The target is the S-adenosylmethionine decarboxylase proenzyme from the Parcubacteria group. The site of interest combines the face of a helix with a neighbouring loop and strand, offering hydrophobic side chains, exposed backbone and several charged residues.

The target sequence is: MKKKFTKTHHIIFDAFDCNKKFLNDEKFILEILFEIPKIIKMRILSGPNLVRDYDKINPGITGFAIIDKSHISIHTFVKTREIYIDVFSCQKFDYQKIKKYLFSKLKVKPEKVETLEIKYPWEK

The binder is a 121-residue nanobody (VHH), which starts as: QVQLQESGGGLVQAGGSLRLSCAASGTLFDISYMGWYRQAPGKEREFVAAILSGGLPIYADSVKGRFTISRDNAKNTVYLQMNSLKPEDTAVYYCAVFVKDGRTGEFFQYWGQGTQVTVSS

Modelled complex:
């Protein structure tokens, strides 16, 4: 047997101090969910789909798309000005292109972003 | 609650053109996007093109430059102009619409029955 695990690629992009109008805009979130698959050259297989949280204290949007053996998720918190974006795939993709797009799209400063490239045991 | 009426599929020679249309009707709804997916025999369904409520068109790389999506907002109808067709474009093409229900605020995605497109070499 191959004792190898499936090679996976996973980036987290969490941004803070975001524009509330962007975080509360369903069309804006849909644009991101449609654009990331294009950037990483993967097909959308299901969705995108959205669910809105109508919590009066901290409303937001959750969006999801299934792509080639992979997924993209977005979650926003409007009042606290946060967005959490995950891109996971079994196919290699260019993390820097995604980061560049998201910085430009969200218009956020680098010091307001936490980005993490997940390292799995077979990569160390 | 939403009905989709697709038309325009058929058999065409490679290099030819077809125009698909899909009319959405039903109860009151707020359309977030309308679009097209396709599924070839033995393959996964894949995204082809969509048009967002503001008019922004989005294309899969495999069809960019050959296919054009457009929308008649008054009729809630989406069109897919397919030019320079190739045998690999052979598939069942499904219309999809993503809507927000005006009464409940919930989101739904509705699918058409599909229309066959066959491109012969």
């Amino acid at each position: 047997m191959k004792k190898k695990f499936t090679k996976t690629h996973h980036i987290i992009f969490d941004a803070f101090d975001c524009n509330k109008k962007f975080l509360n805009d369903e069309k804006f979130i849909l644009e991101i969910l449609f654009e990331i698959p294009k950037i990483i050259k993967m097909r959308i297989l299901s969705g995108p789909n959205l669910v809105r949280d109508y919590d009066k204290i901290n409303p937001g949007i959750t969006g999801f798309a299934i792509i080639d053996k992979s997924h993209i998720s977005i979650h926003t918190f409007v009042k606290t000005r946060e967005i959490y974006i995950d891109v996971f795939s079994c196919q290699k993709f260019d993390y820097q292109k995604i980061k560049k797009y998201l910085f430009s799209k969200l218009k956020v400063k680098p010091e307001k972003v936490e980005t993490l490239e997940i390292k799995y045991p077979w990569e160390k | 609650q939403v009905q989709l009426q697709e038309s325009g599929g058929g058999l065409v020679q490679a290099g030819g053109s077809l125009r698909l249309s899909c009319a959405a009707s039903g109860t009151l709804f707020d359309i977030s996007y309308m679009g097209w997916y396709r599924q070839a025999p033995g393959k996964e369904r894949e995204f082809v093109a969509a048009i967002l409520s503001g008019g922004l068109p989005i294309y899969a790389d495999s069809v960019k430059g050959r296919f054009t999506i457009s929308r008649d907002n008054a009729k809630n109808t989406v069109y897919l102009q397919m030019n320079s067709l190739k045998p690999e474009d052979t598939a069942v093409y499904y219309c999809a619409v993503f809507v927000k229900d005006g009464r409940t605020g919930e989101f739904f995605q509705y699918w058409g029955q599909g229309t066959q497109v066959t491109v012969s070499s």

All structures and binding outcomes here are computed predictions, not measurements. Residues are numbered sequentially along each chain, not by an antibody scheme.

In the starting model, the binder's Y33, F47, A50, L52 and I58 gather around F34 on the target's helix. The binder's framework meets the target's loop from R43 to G47, while CDR3 reaches the target's E26, N49, L50 and Y54. Each design below is made from, and compared with, the parent sequence, meaning the best one so far.

Is the Y59->S design predicted to hold onto the target as well as before? Yes, and even better. This CDR2 position only grazes the target's K38, whether it carries tyrosine or the much smaller serine, so the contacts do not explain the gain. S59 enters the parent sequence.

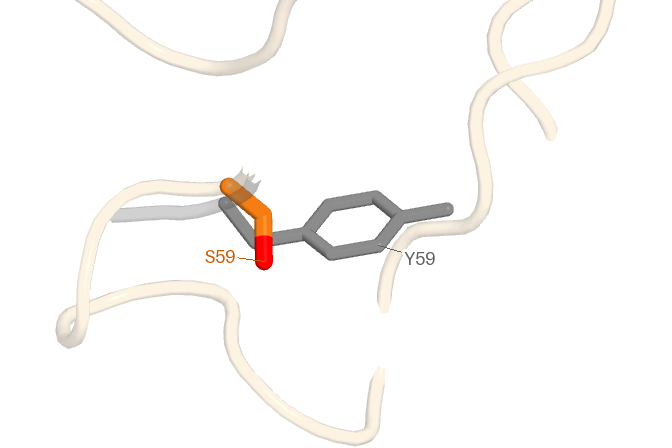
Y59->S is shown with the old side chain in gray and the new one in orange; target residues, blue in close-ups, are too distant to appear here. Here and below, any dashes link polar atoms that lie close in one sampled model; the discussion ignores those that don't recur across predictions.

What is the predicted consequence of G105->I for binding? Decline. The binder's G105, in CDR3, makes a backbone hydrogen bond to the target's Y54. Isoleucine keeps that bond and adds packing against Y54, so the contacts alone do not account for the loss. Perhaps the loop needs the backbone freedom that glycine allows. G105 stays.

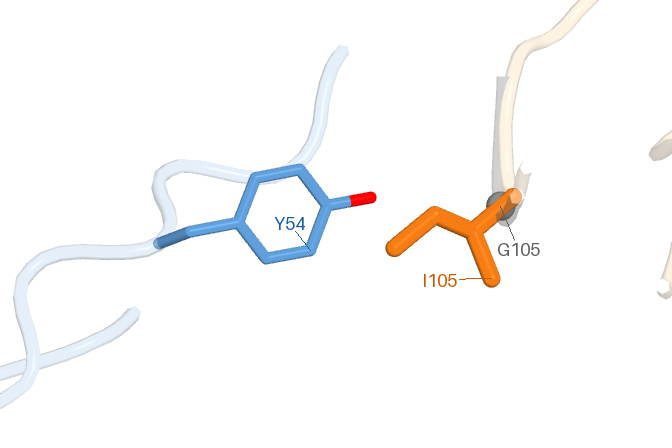
G105->I is shown beside the target's Y54.

How does predicted affinity respond to F98->W? It falls. The binder's F98, also in CDR3, rests against N49 and L50 on the target's strand. Tryptophan keeps the contact with N49 but exchanges L50 for the target's G47, and the hydrogen bond from the binder's G105 to the target's Y54 disappears. The larger ring may fit this spot poorly and disturb the rest of the loop. F98 is retained.

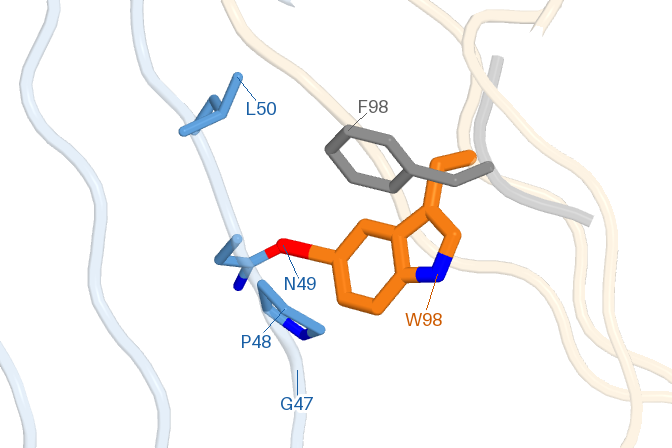
F98->W is shown with the target's G47, P48, N49 and L50.

What do Y33->R and F98->P together do to binding? They are predicted to impair it severely, leaving no reliable bound arrangement. In the parent sequence, Y33 of CDR1 lies against the target's L30, F34 and P48 and hydrogen-bonds to the backbone of P48. Arginine would bring a charge to that hydrophobic patch, while proline removes the ring that meets the target's N49 and L50 and constrains the CDR3 backbone. Either change could be responsible, and neither is kept.

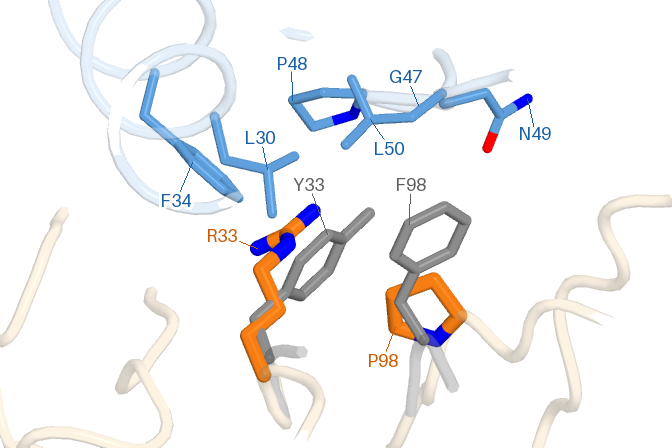
Y33->R and F98->P are laid onto the parent sequence's pose, with the target's L30, F34, G47, P48, N49 and L50.

With Y33->L and G54->L, is the binder expected to hold on as well as before? No, far less well, and its placement on the target becomes uncertain. Leucine at position 33 is hydrophobic, but its side chain cannot hydrogen-bond to the target's P48. The other leucine adds bulk in CDR2, where glycine only brushes the target's K27. This design alone cannot separate the two effects, and both changes are dropped.

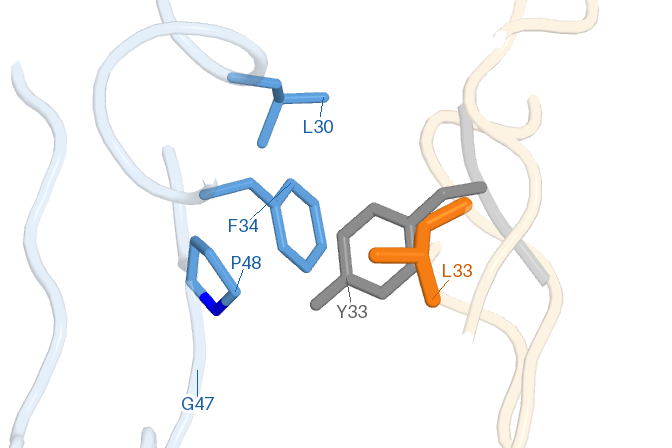
Y33->L is laid onto the parent sequence's pose, with the target's L30, F34, G47 and P48.

What verdict describes the predicted effect of Y33->L on its own? Collapse. Even with the binder's G54 intact, no dependable complex emerges, so this single change is enough for a large loss. Hydrophobicity alone appears insufficient against the target's L30, F34 and P48. The flat ring, the hydrogen bond or both probably matter, and Y33 stays.

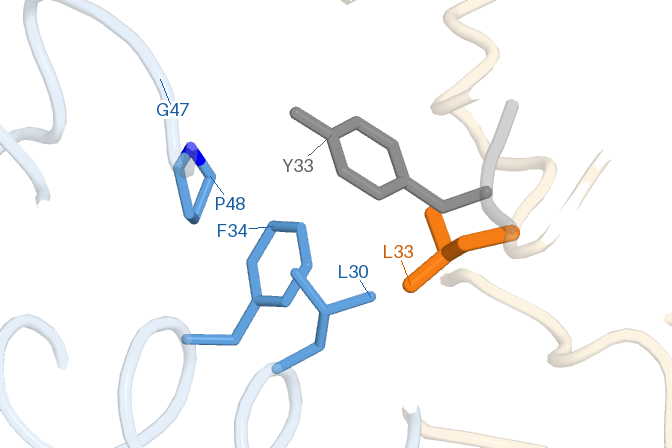
Y33->L is shown among the target's L30, F34, G47 and P48.

What happens to predicted affinity with L52->H? It falls sharply. The binder's L52, in CDR2, sits against E31 and F34 on the target's helix. Histidine yields no trustworthy pose from which to read new contacts, but a polar, rigid ring is plausibly a poor substitute for leucine beside the target's phenylalanine. The change is discarded.

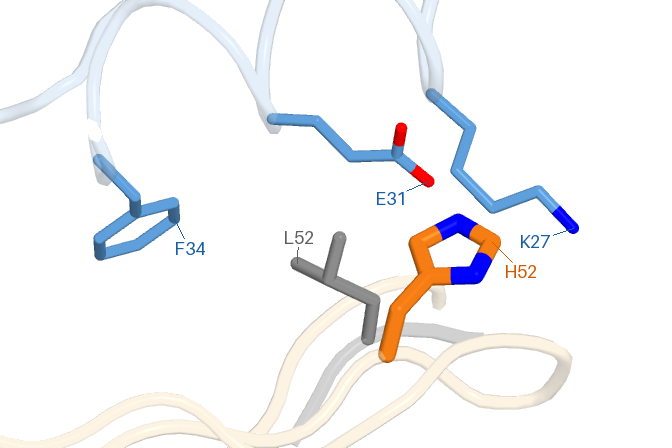
L52->H is laid onto the parent sequence's pose, with the target's K27, E31 and F34.

What does L52->F do to modelled binding? It greatly impairs it, and the binder again has no settled position. Phenylalanine is hydrophobic, so polarity cannot explain both results at this position. Both replacements put a flat ring where a branched aliphatic side chain meets the target's E31 and F34, which suggests that shape is the constraint. L52 remains.

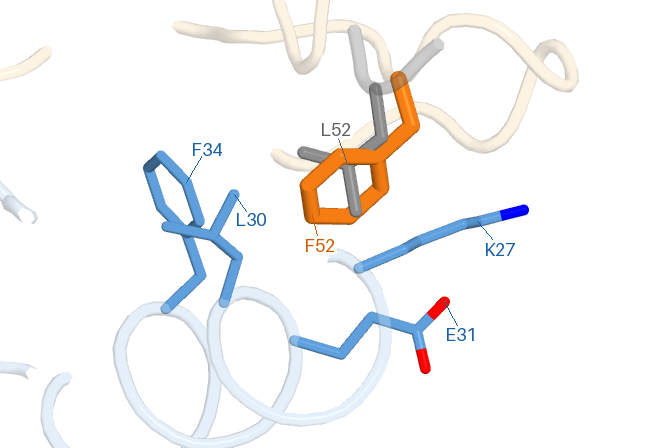
L52->F is shown with the target's K27, L30, E31 and F34.

Does a design with Y33->F and S59->Y keep its predicted hold on the target? No, it holds far less well, with no convincing bound structure. Phenylalanine preserves the ring at position 33 but lacks the hydroxyl that can bond to the backbone of the target's P48. That points to a role for the hydrogen bond. However, S59->Y also reverses the earlier gain near the target's K38, so the whole loss cannot be assigned to the hydroxyl. Neither change is carried forward.

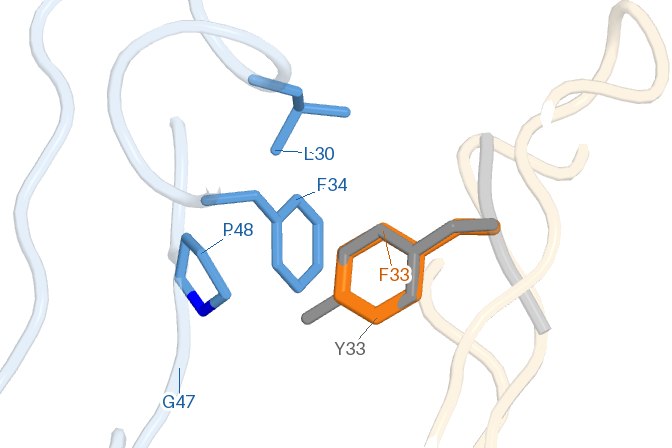
Y33->F is shown with the target's L30, F34, G47 and P48.

Put briefly, what is the computed consequence of Y33->I for binding? Steep decline. The binder cannot be placed with any certainty. Isoleucine branches closer to the backbone than leucine, but it likewise offers neither an aromatic face for the target's L30 and F34 nor a side-chain donor for its P48. The same shortcomings probably apply, and the parent sequence stands.

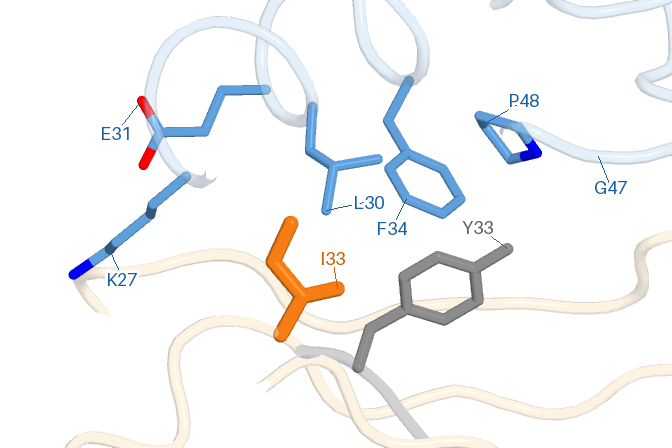
Y33->I is shown with the target's K27, L30, E31, F34, G47 and P48.

Which way does predicted affinity move with I58->Y? It rises. Isoleucine at this CDR2 position touches the target's F34. Tyrosine preserves that contact and also reaches the target's E35, lying against it and forming a hydrogen bond. A ring tipped with a hydroxyl seems well suited to a stretch of helix where a hydrophobic residue adjoins an acidic one. Y58 joins S59 in the parent sequence.

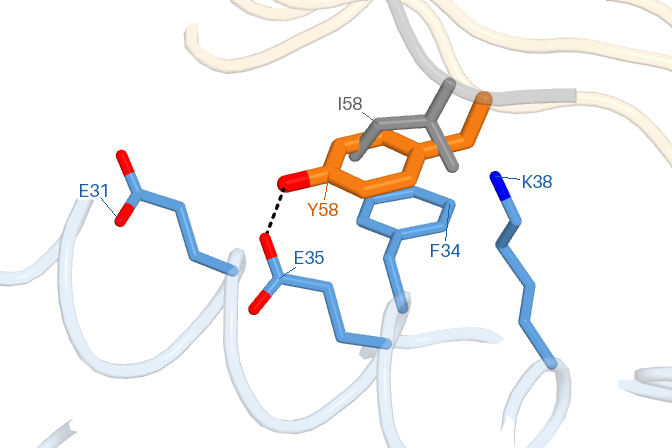
I58->Y is shown with the target's E31, F34, E35 and K38.

What do Y33->W and L56->K together do to predicted binding? They enhance it. Tryptophan keeps tyrosine's contacts with the target's L30, F34 and P48, including the hydrogen bond to the P48 backbone, and adds a contact with G47. Like tyrosine, and unlike arginine, leucine, phenylalanine or isoleucine, it is both aromatic and a side-chain hydrogen-bond donor, which may be why it is accommodated.

In CDR2, lysine trades leucine's packing against the target's E31 for a salt bridge with E35, although it also comes near the target's positively charged K105. Elsewhere, the binder's Y37 gains contact with the target's S46, and the binder's L52 loses one with the target's K27. Neither change is tested alone, so the credit belongs to the pair, and both enter the parent sequence.

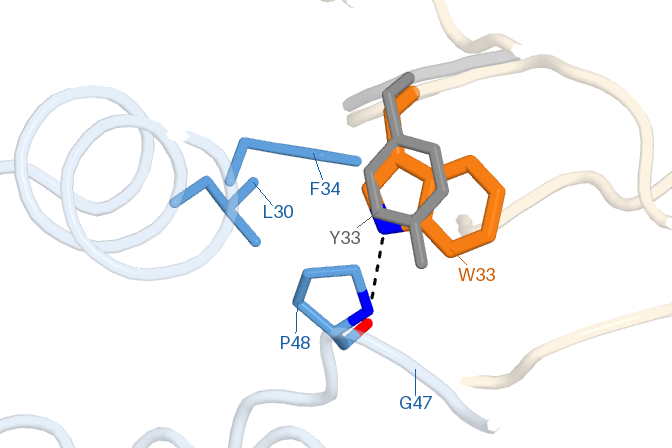
Y33->W is shown with the target's L30, F34, G47 and P48.

Is the K100->D design expected to grip the target as well as the parent sequence does? No, much less well. The binder's K100, in CDR3, lies along the target's E26 and forms a salt bridge with it, despite the like charge of the target's R52 nearby. Aspartate loses both interactions and sets a negative charge beside E26, the likely source of the damage. The binder's F107 picks up contacts with the target's V51 and R52, but its W33 parts from the target's G47, and its G105 no longer bonds to the target's Y54. K100 is kept.

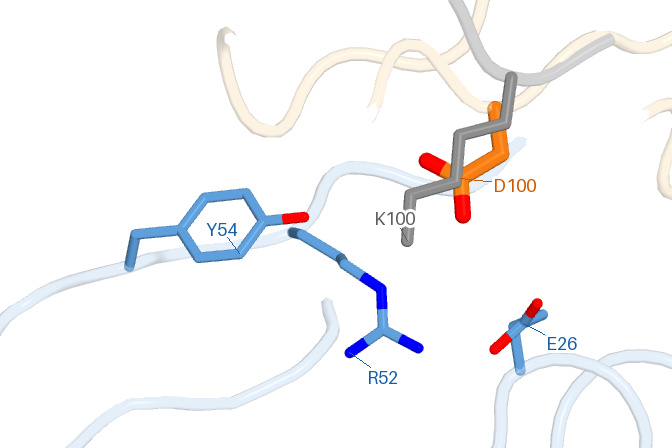
K100->D is shown with the target's E26, R52 and Y54.

What difference does G54->N make to predicted binding? Negligible. Where the binder's glycine hardly reaches the target's K27, asparagine rests against it and hydrogen-bonds to the target's E31. These added contacts bring no clear benefit, perhaps because exposed polar groups already bond comparably well with water. The parent sequence keeps G54.

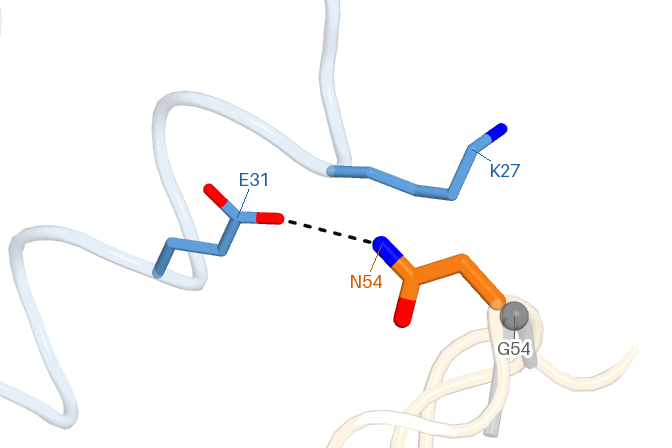
G54->N is shown with the target's K27 and E31.

How does T104->I affect predicted affinity? It falls. Threonine at this CDR3 position skims the target's Y54, while isoleucine makes no consistent contact with the target. So marginal a contact explains little, though replacing a hydroxyl with a hydrophobic group may be unfavorable for the loop. T104 stays.

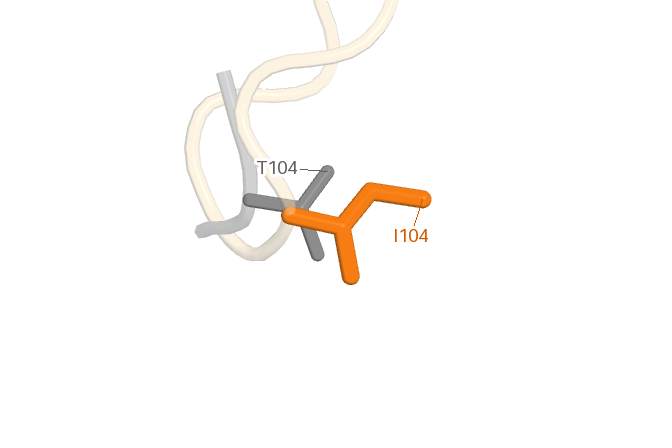
T104->I is shown with no target residue near enough to be drawn.

The best design overall carries Y33->W, L56->K, I58->Y and Y59->S. It is predicted to bind far better than the starting nanobody, and its interface is modelled with confidence.

Its sequence is: QVQLQESGGGLVQAGGSLRLSCAASGTLFDISWMGWYRQAPGKEREFVAAILSGGKPYSADSVKGRFTISRDNAKNTVYLQMNSLKPEDTAVYYCAVFVKDGRTGEFFQYWGQGTQVTVSS

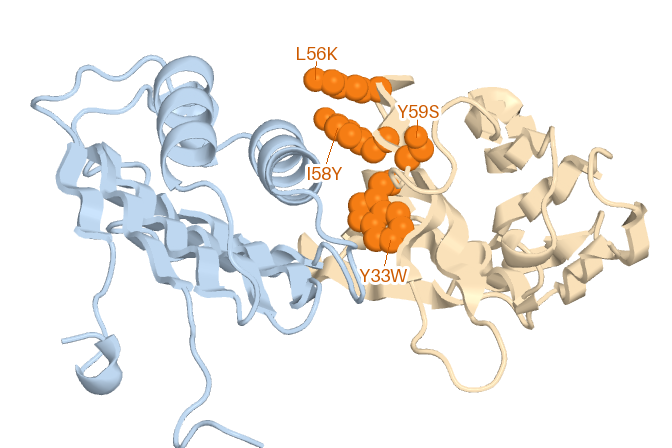
The whole final complex is shown with the target in pale blue, the binder in pale orange and the side chains that differ from the start as orange spheres.

The predictions favor a binder that surrounds the target's F34 with well-fitted side chains and hydrogen-bonds to the backbone of the adjoining loop. At binder position 33, they favor an aromatic donor, tyrosine or tryptophan, that covers the target's L30 and F34 and bonds to its P48. Leucine is preferred at position 52, and tyrosine at 58, where it spans the target's F34 and E35. Lysine at 56 also pairs with E35, though it is supported only together with W33. Serine is preferred to tyrosine at 59, and in the final model it makes a backbone hydrogen bond to the target's K38.

In CDR3, the predictions favor F98 against the target's strand, a positive K100 opposite the target's E26, and the original T104 and G105, with F107 also touching the target's E26 and L50. In the framework, Y37 and F47 bond to the backbone of the target's G47 and I44, while E44 and E46 form salt bridges with the target's R43, although no design tests these positions.

The choices to avoid, by the same predictions, are aliphatic side chains at binder position 33, histidine or phenylalanine at 52, a negative charge at 100, a larger ring at 98, and isoleucine at 104 or 105. Extra contacts at positions 54 and 105 do not by themselves improve predicted binding.